# Designing a minibinder against a DUF3598 family protein

A proline on a short helix, with a tyrosine beside it, is the landmark of this site on a DUF3598 family protein from Oscillatoriophycideae. Strands and loops form the rest. The binder has 85 residues in three helices.

Target sequence (possibly one domain): MSQLNQFKVLPKLVGIWRGNWQALDPQGQEKYKFTSLISHKIVDNQWVQTNEHSYSDGRREIIHFFGKVMGNNQLLLSSPDPPYSEFRMLVYELDLNLIIIQVYHQTSGLALTTETINLVSPTTRIRTLQQFHTSDGKIRGFSLVFEHKISNIN

Starting binder: DDDFDEDPKTFDDLFDVFMDIFDFIRDEDEDPAVKIRRIRRMIAVVERFLRNNDDPEDNRRARRLLRYLQRQLRFVEELAEEEDD

Predicted structure:
């Protein structure tokens, strides 16, 4: 039996989610907005994720993430796509509805981002991010994200 | 303000400087001309790093950042041309 499907929250995320992102500077002023389509699926006990980010100026980014289960019920995510290829991303579940994502620069070990994902209902989740300067650990910014599941199958 | 005399000497330092530009590129309120200048400046920093660094792994990582920056530059240049029409 797959170890991924023993997680309490991650299997519930399988599908496609649309999100509205608001990025804020350290003083709480909006820097930019974008929308996302994020797909999650489990293929042979591997987490397969694609983020498509769309900005108001027409810029689009597509980012691929792959995850495998680590000891202690953690998921290790990685990406081949720069600059995300420089990230070490550890995912763990805090309770029945809450995921923490800790993102480090893989070689320096310095923290880049701390994220939460709260599964508010089977089709609604809220994501928050705090982003840091690696040089001194001070806040670079925040993000608030509201996401809705638009498909259980991708 | 950016200081040309502070070129990063390690890849980790290069990446730290890159992350400032990564966030800046996404700020849709910035003038495209300002974005073009700052992206070009960062490209020059990465290119100098590549010329002065002999670690193949660091250079592979830096070339990935360079390709990302070059794609972003092309997008912003095209956007700036459309707005000038």
């Amino acid at each position: 039996m797959s170890q991924l499907n023993q997680f309490k929250v991650l299997p519930k995320l399988v599908g496609i989610w649309r999100g509205n992102w608001q990025a804020l500077d350290p003083q709480g002023q909006e820097k930019y907005k974008f929308t996302s389509l994020i797909s999650h699926k489990i293929v042979d006990n591997q987490w397969v994720q694609t983020n498509e980010h769309s900005y108001s100026d027409g810029r689009r980014e597509i980012i691929h993430f792959f995850g495998k289960v680590m000891g202690n019920n953690q998921l290790l995510l990685s990406s081949p796509d720069p600059p995300y290829s420089e990230f070490r991303m550890l995912v763990y579940e805090l309770d029945l509805n809450l995921i923490i994502i800790q993102v480090y620069h893989q070689t320096s070990g310095l923290a880049l981002t701390t994220e939460t994902i709260n599964l508010v209902s089977p089709t609604t989740r809220i994501r928050t991010l705090q982003q840091f300067h690696t040089s001194d650990g001070k806040i670079r910014g925040f993000s608030l994200v509201f996401e809705h599941k638009i498909s259980n199958i991708n | 303000d950016d200081d040309f005399d502070e070129d990063p000497k390690t890849f980790d330092d290069l990446f730290d400087v890159f992350m400032d530009i990564f966030d800046f590129i996404r700020d849709e309120d910035e003038d495209p001309a300002v974005k073009i200048r700052r992206i070009r400046r960062m490209i020059a920093v990465v290119e100098r790093f590549l010329r002065n660094n002999d670690d193949p792994e660091d250079n592979r990582r830096a070339r990935r950042l360079l390709r990302y920056l070059q794609r972003q530059l092309r997008f912003v240049e095209e956007l700036a041309e459309e707005e000038d029409d």

All structures and binding effects here are a model's predictions, and none has been measured. Each variant makes substitutions in the running best, initially the starting binder, and is compared with it. Substitutions carry forward only where stated.

## Variant 1

Does F11Q+I25V+R26Q+L65V damage the interface? Binder F11 rests on target E86, I25 grazes R59, R26 lies against Y32 and hydrogen-bonds to Y55, and L65 covers P83.

Prediction: Yes, binding likely suffers badly. Q26 adds a hydrogen bond to target R59, but Q11 and V65 barely reach the target. Lost packing around P83 and E86 may be responsible.

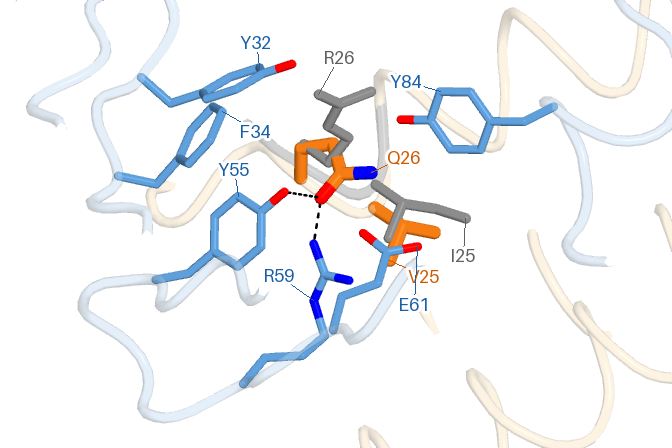
R26Q and I25V near target Y32, Y55 and R59, with old side chains gray, new ones orange and target residues blue. In every panel, a dashed line is a polar contact in that particular model; some don't hold up in repeat predictions, and the text doesn't count them.

## Variant 2

What is the call on D27F: keep, cut or indifferent? Binder D27 only brushes target K31 and Y32.

Prediction: Indifferent; expected binding is flat. F27 settles against target Y32, F34 and Y55, but binder D20 and D23 lose salt bridges, perhaps cancelling the gain.

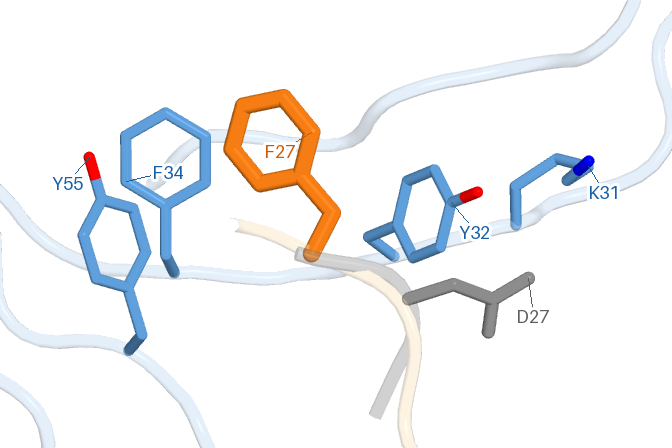
D27F with target K31, Y32, F34 and Y55.

## Variant 3

Is F18M likely to hurt the interaction? Binder F18 sits against target P83.

Prediction: Yes, it likely hurts. M18 still touches P83, but binder L65 loses that contact and Y68 its hydrogen bond to target E61. A rigid ring may support this cluster better than a flexible chain.

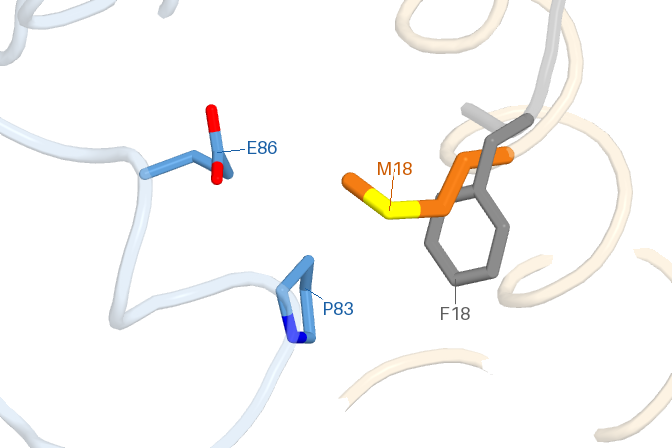
F18M with target P83 and E86.

## Variant 4

How would binding shift with D27N+R64G? Binder D27 skims target K31 and Y32, while R64 leans on P82.

Prediction: It would probably strengthen. N27 remains peripheral and G64 hardly touches target P82, so the contacts do not explain the gain. Both substitutions enter the running best.

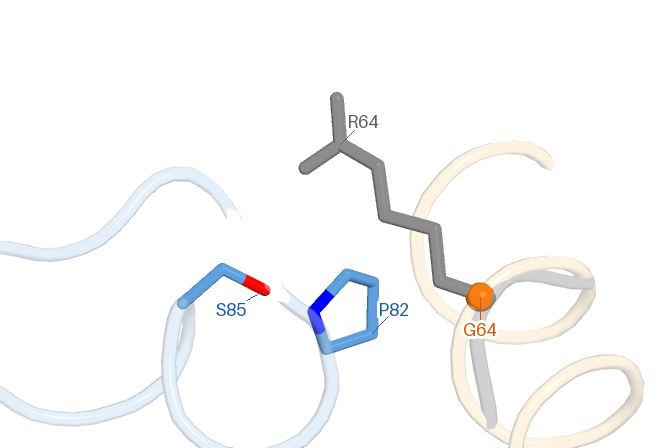
R64G with target P82 and S85.

## Variant 5

Does E28P gain or lose affinity? Binder E28, in a loop, hydrogen-bonds to target S56.

Prediction: It gains modelled affinity and becomes the running best. P28 nestles against target Y32, Y55 and D57, while binder R26 withdraws from the tyrosines. Proline plausibly suits their aromatic faces and stiffens the loop.

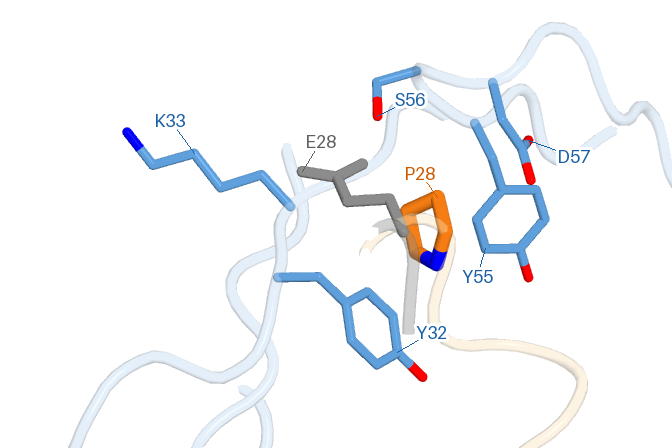
E28P with target Y32, Y55, S56 and D57.

## Variant 6

Does E6K damage the interface? Binder E6 has no lasting target contact.

Prediction: No, binding likely holds. K6 makes none either, so the charge reversal is probably too remote to matter.

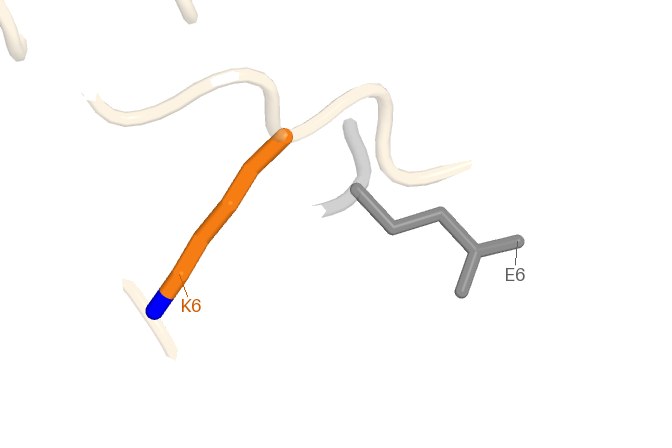
E6K, with no target residue close enough to draw.

## Variant 7

Keep, cut or indifferent on D16W? Binder D16 hydrogen-bonds to target T134 and the S135 backbone.

Prediction: Indifferent; computed binding is level. W16 trades those bonds for packing on target S135, suggesting that they are replaceable.

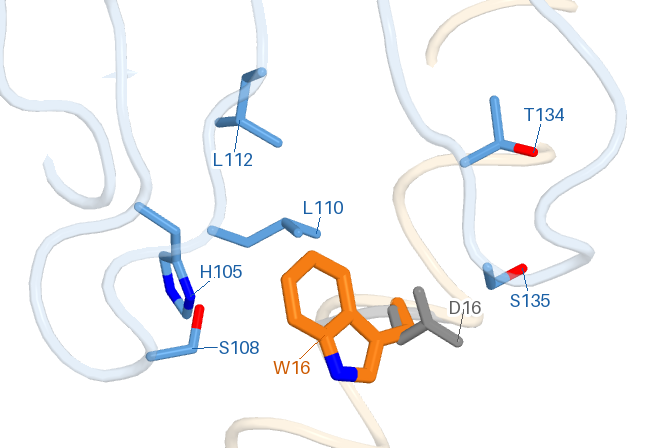
D16W with target L110, T134 and S135.

## Variant 8

Could F11E+P28A+G64A+Q72M hurt the interaction? Binder F11 meets target E86, P28 meets Y32, Y55 and D57, G64 grazes P82, and Q72 hydrogen-bonds to R59.

Prediction: Yes, it likely hurts. A64 and M72 pack on target P82 and R59, but E11 puts a negative charge beside E86, and A28 leaves both tyrosines. Either could contribute.

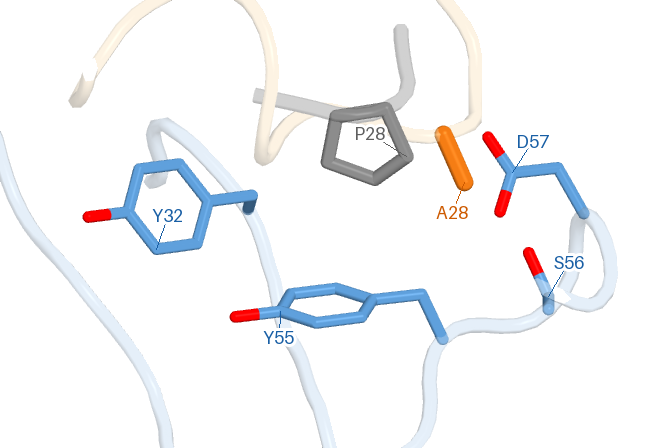
P28A with target Y32, Y55, S56 and D57.

## Variant 9

How would binding respond to M19A? Binder M19 lightly touches target T134 and R140.

Prediction: It would probably not shift. A19 still brushes target T134, and the methionine apparently contributes little here.

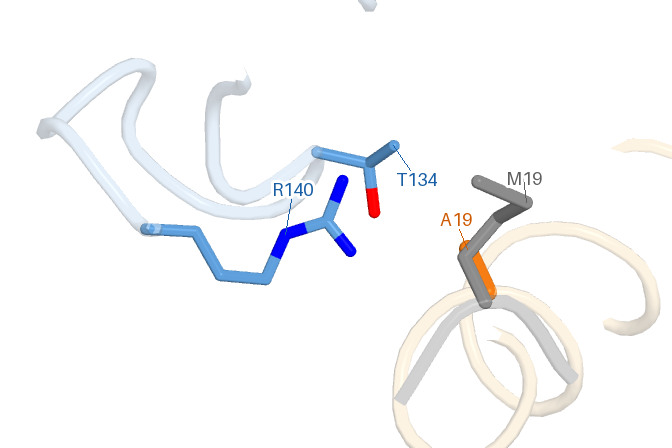
M19A with target T134 and R140.

## Variant 10

Does F15Y+M19F+K35M+G64H gain or lose affinity? Binder F15 lies against target E86, F87 and H105, and K35 pairs with D57. M19 and G64 make only glancing contacts.

Prediction: It loses modelled affinity. F19 reaches target F87, L112 and R140, and H64 reaches P82. Y15 hydrogen-bonds to the P83 backbone but leaves F87, and M35 forfeits the salt bridge. These losses may outweigh the added packing.

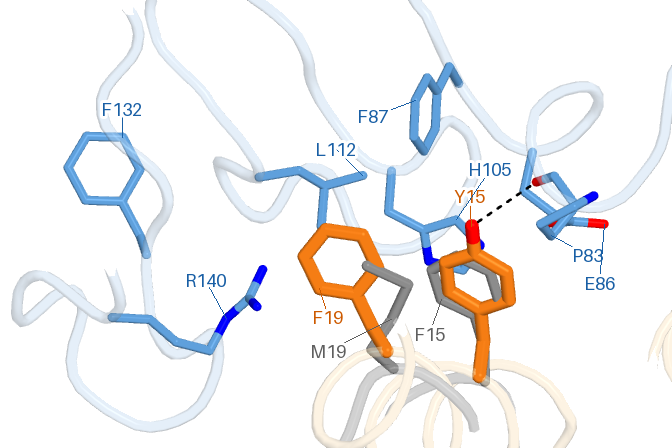
F15Y and M19F with target P83, E86, F87, H105, L112 and R140.

## Variant 11

Does F18Y+R61F damage the interface? Binder F18 covers target P83, while R61 forms a salt bridge with E86 and a hydrogen bond with T107.

Prediction: Yes, binding likely suffers greatly. Y18 stays on target P83, and F61 packs on P83 and E86 but cannot supply arginine's polar bonds. That is a plausible cause, though the added hydroxyl at 18 may share the blame.

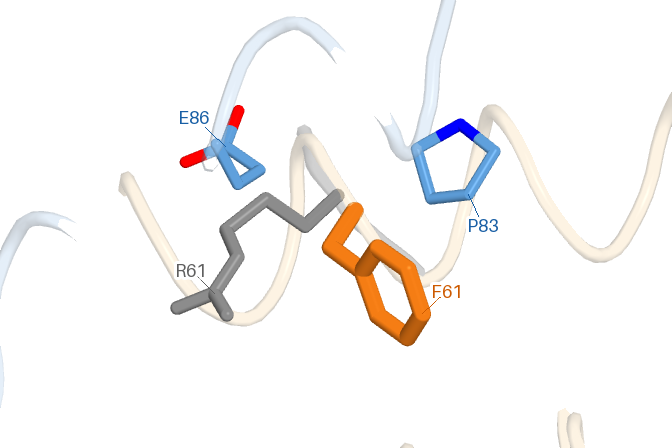
R61F with target P83 and E86, the old binder laid onto the new pose.

## Variant 12

What is the call on E6F+N27D+D29S+R67K? Binder N27 rests on target Y32, D29 and R67 skim the site's edges, and E6 stands clear.

Prediction: Indifferent; expected binding is flat. D27 keeps target Y32, and the other three make no steady contact, which may explain the tolerance.

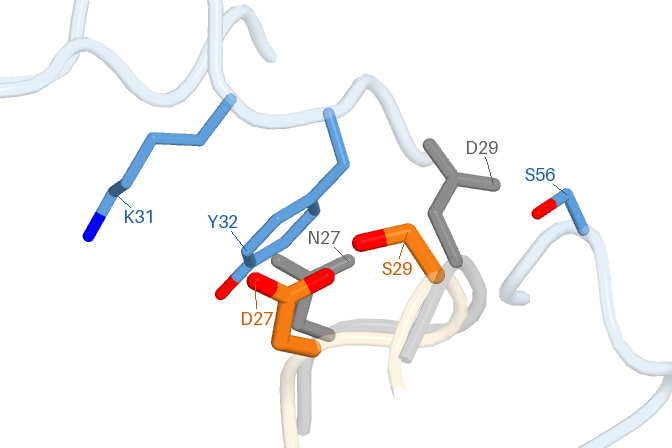
N27D and D29S with target K31, Y32 and S56.

## Variant 13

Is D16S+F22T likely to hurt the interaction? Binder D16 bonds to target T134 and S135, and F22 lies on P83 and Y84.

Prediction: No, it probably stays the same. S16 keeps a hydrogen bond to target T134, while T22 loses contact. Binder R26 returns to target Y32 and Y55, perhaps compensating.

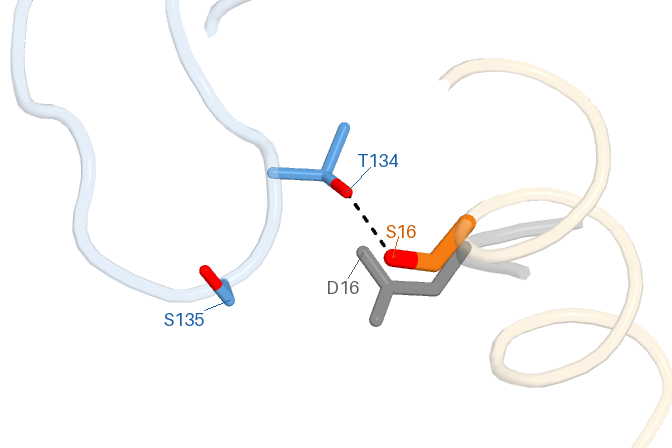
D16S with target T134 and S135.

## Variant 14

How would binding shift with F15T+D23Y+R26Y+G64L? Binder F15 packs against target E86, F87 and H105, and D23 pairs with K31. R26 and G64 touch only lightly.

Prediction: It would likely weaken sharply. The binder has no reliable placement, so new contacts cannot be read. Removing the ring at 15 while adding bulk elsewhere may spoil the fit.

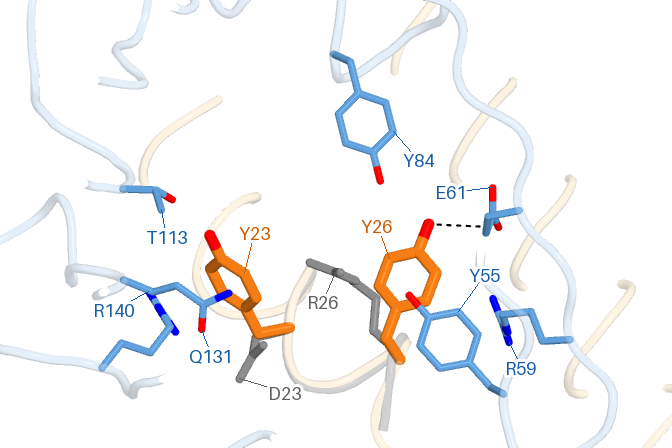
R26Y and D23Y with target Y55, R59, E61, Y84 and R140.

## Variant 15

Does D16H+L65F gain or lose affinity? Binder D16 bonds to target T134 and S135, and L65 touches P83.

Prediction: Neither; modelled affinity is about unchanged. H16 hydrogen-bonds to target T134, and F65 spans P83 and E86. Each seems to preserve its predecessor's role.

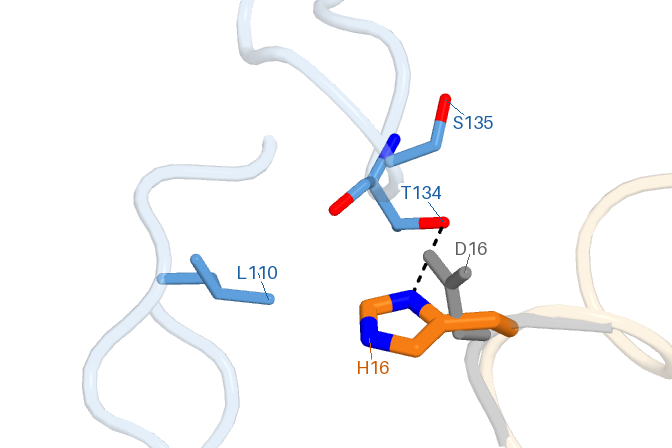
D16H with target L110, T134 and S135.

## Variant 16

Does F11L+F18Y+P28L+F75K damage the interface? Binder F11 meets target E86, F18 meets P83, P28 meets Y32, Y55 and D57, and F75 spans D57, G58 and R59.

Prediction: Yes, binding likely suffers heavily. Y18 retains target P83, but L11 barely reaches E86, L28 shifts to S56, and K75 keeps only the like-charged R59. Packing thins in several places, probably with cumulative effect.

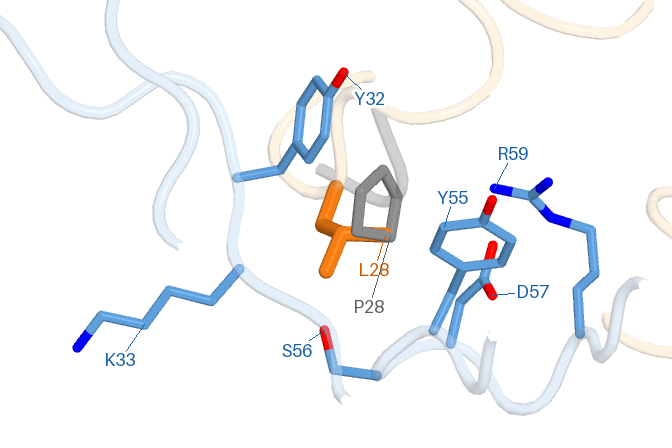
P28L with target Y32, Y55, S56 and D57.

## Variant 17

Keep, cut or indifferent on N27H+R61Q+F75M+L79T? Binder N27 touches target Y32, R61 bonds to E86 and T107, F75 covers D57 through R59, and L79 grazes D57.

Prediction: Cut; expected binding is much worse. H27 gains a hydrogen bond to the target K31 backbone, but Q61 merely rests on E86, M75 keeps only R59, and T79 loses contact. As in variant 11, losing arginine's bonds is a suspect.

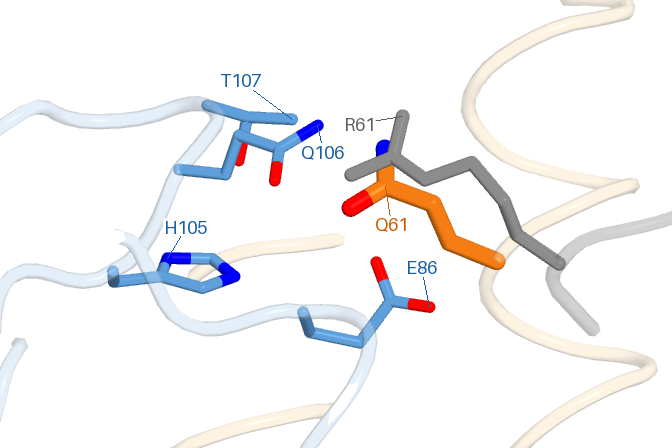
R61Q with target E86, H105, Q106 and T107.

## Variant 18

Could D16V+R26Q+I43M+Y68W hurt the interaction? Binder D16 bonds to target T134 and S135, R26 brushes Y55 and its neighbours, and I43 stands clear. Y68 hydrogen-bonds to target R59 and lies on P83.

Prediction: No, it should help, and it becomes the running best. Q26 hydrogen-bonds to target Y55, R59, E61 and Y84, while W68 bonds to E61 and covers P82 and P83. V16 packs on T134 and S135, and M43 stays away. The polar network and broader ring may both contribute, though R26Q also appears in the unsuccessful variant 1 and is never tried alone.

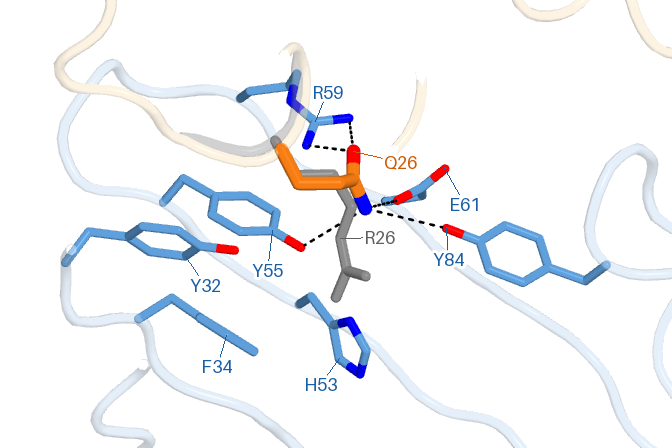
R26Q with target Y55, R59, E61 and Y84.

## What this target wants

The overall best is variant 18, carrying D16V+R26Q+D27N+E28P+I43M+R64G+Y68W. It is predicted to bind far better than the start, with a confidently modelled interface.

Final binder: DDDFDEDPKTFDDLFVVFMDIFDFIQNPDEDPAVKIRRIRRMMAVVERFLRNNDDPEDNRRARGLLRWLQRQLRFVEELAEEEDD

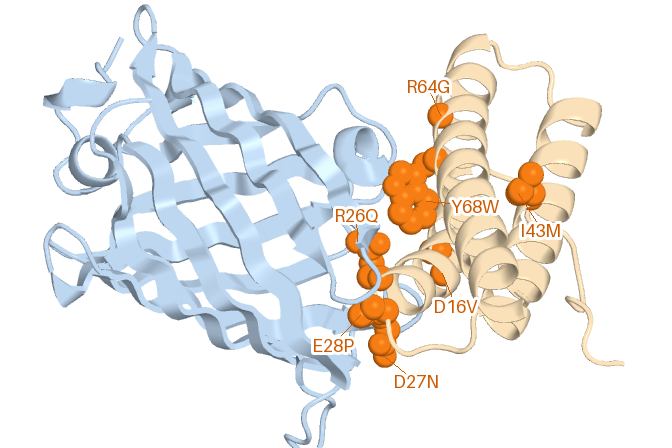
The final complex, with the target pale blue, the binder pale orange and side chains that differ from the start as orange spheres.

The predictions favor phenylalanine at binder position 18, against target P83, and proline at 28, against Y32 and Y55. Single substitutions support both.

Evidence from combined substitutions is less certain. It favors binder F11 and F15 around target E86 and F87, R61 pairing with E86 and T107, and F75 across the D57–R59 turn. It also favors a bulky nonpolar residue at 65 and tryptophan at 68 over the target's prolines, with glutamine at 26 bonding into the polar patch around E61. Binder positions 6, 16, 19 and 27 tolerate varied side chains.

The predictions discourage replacing the rings at binder positions 11, 15, 18 and 75, removing the positive charge at 61, or placing an acid at 11 beside target E86. Extra contacts alone do not ensure better predicted binding.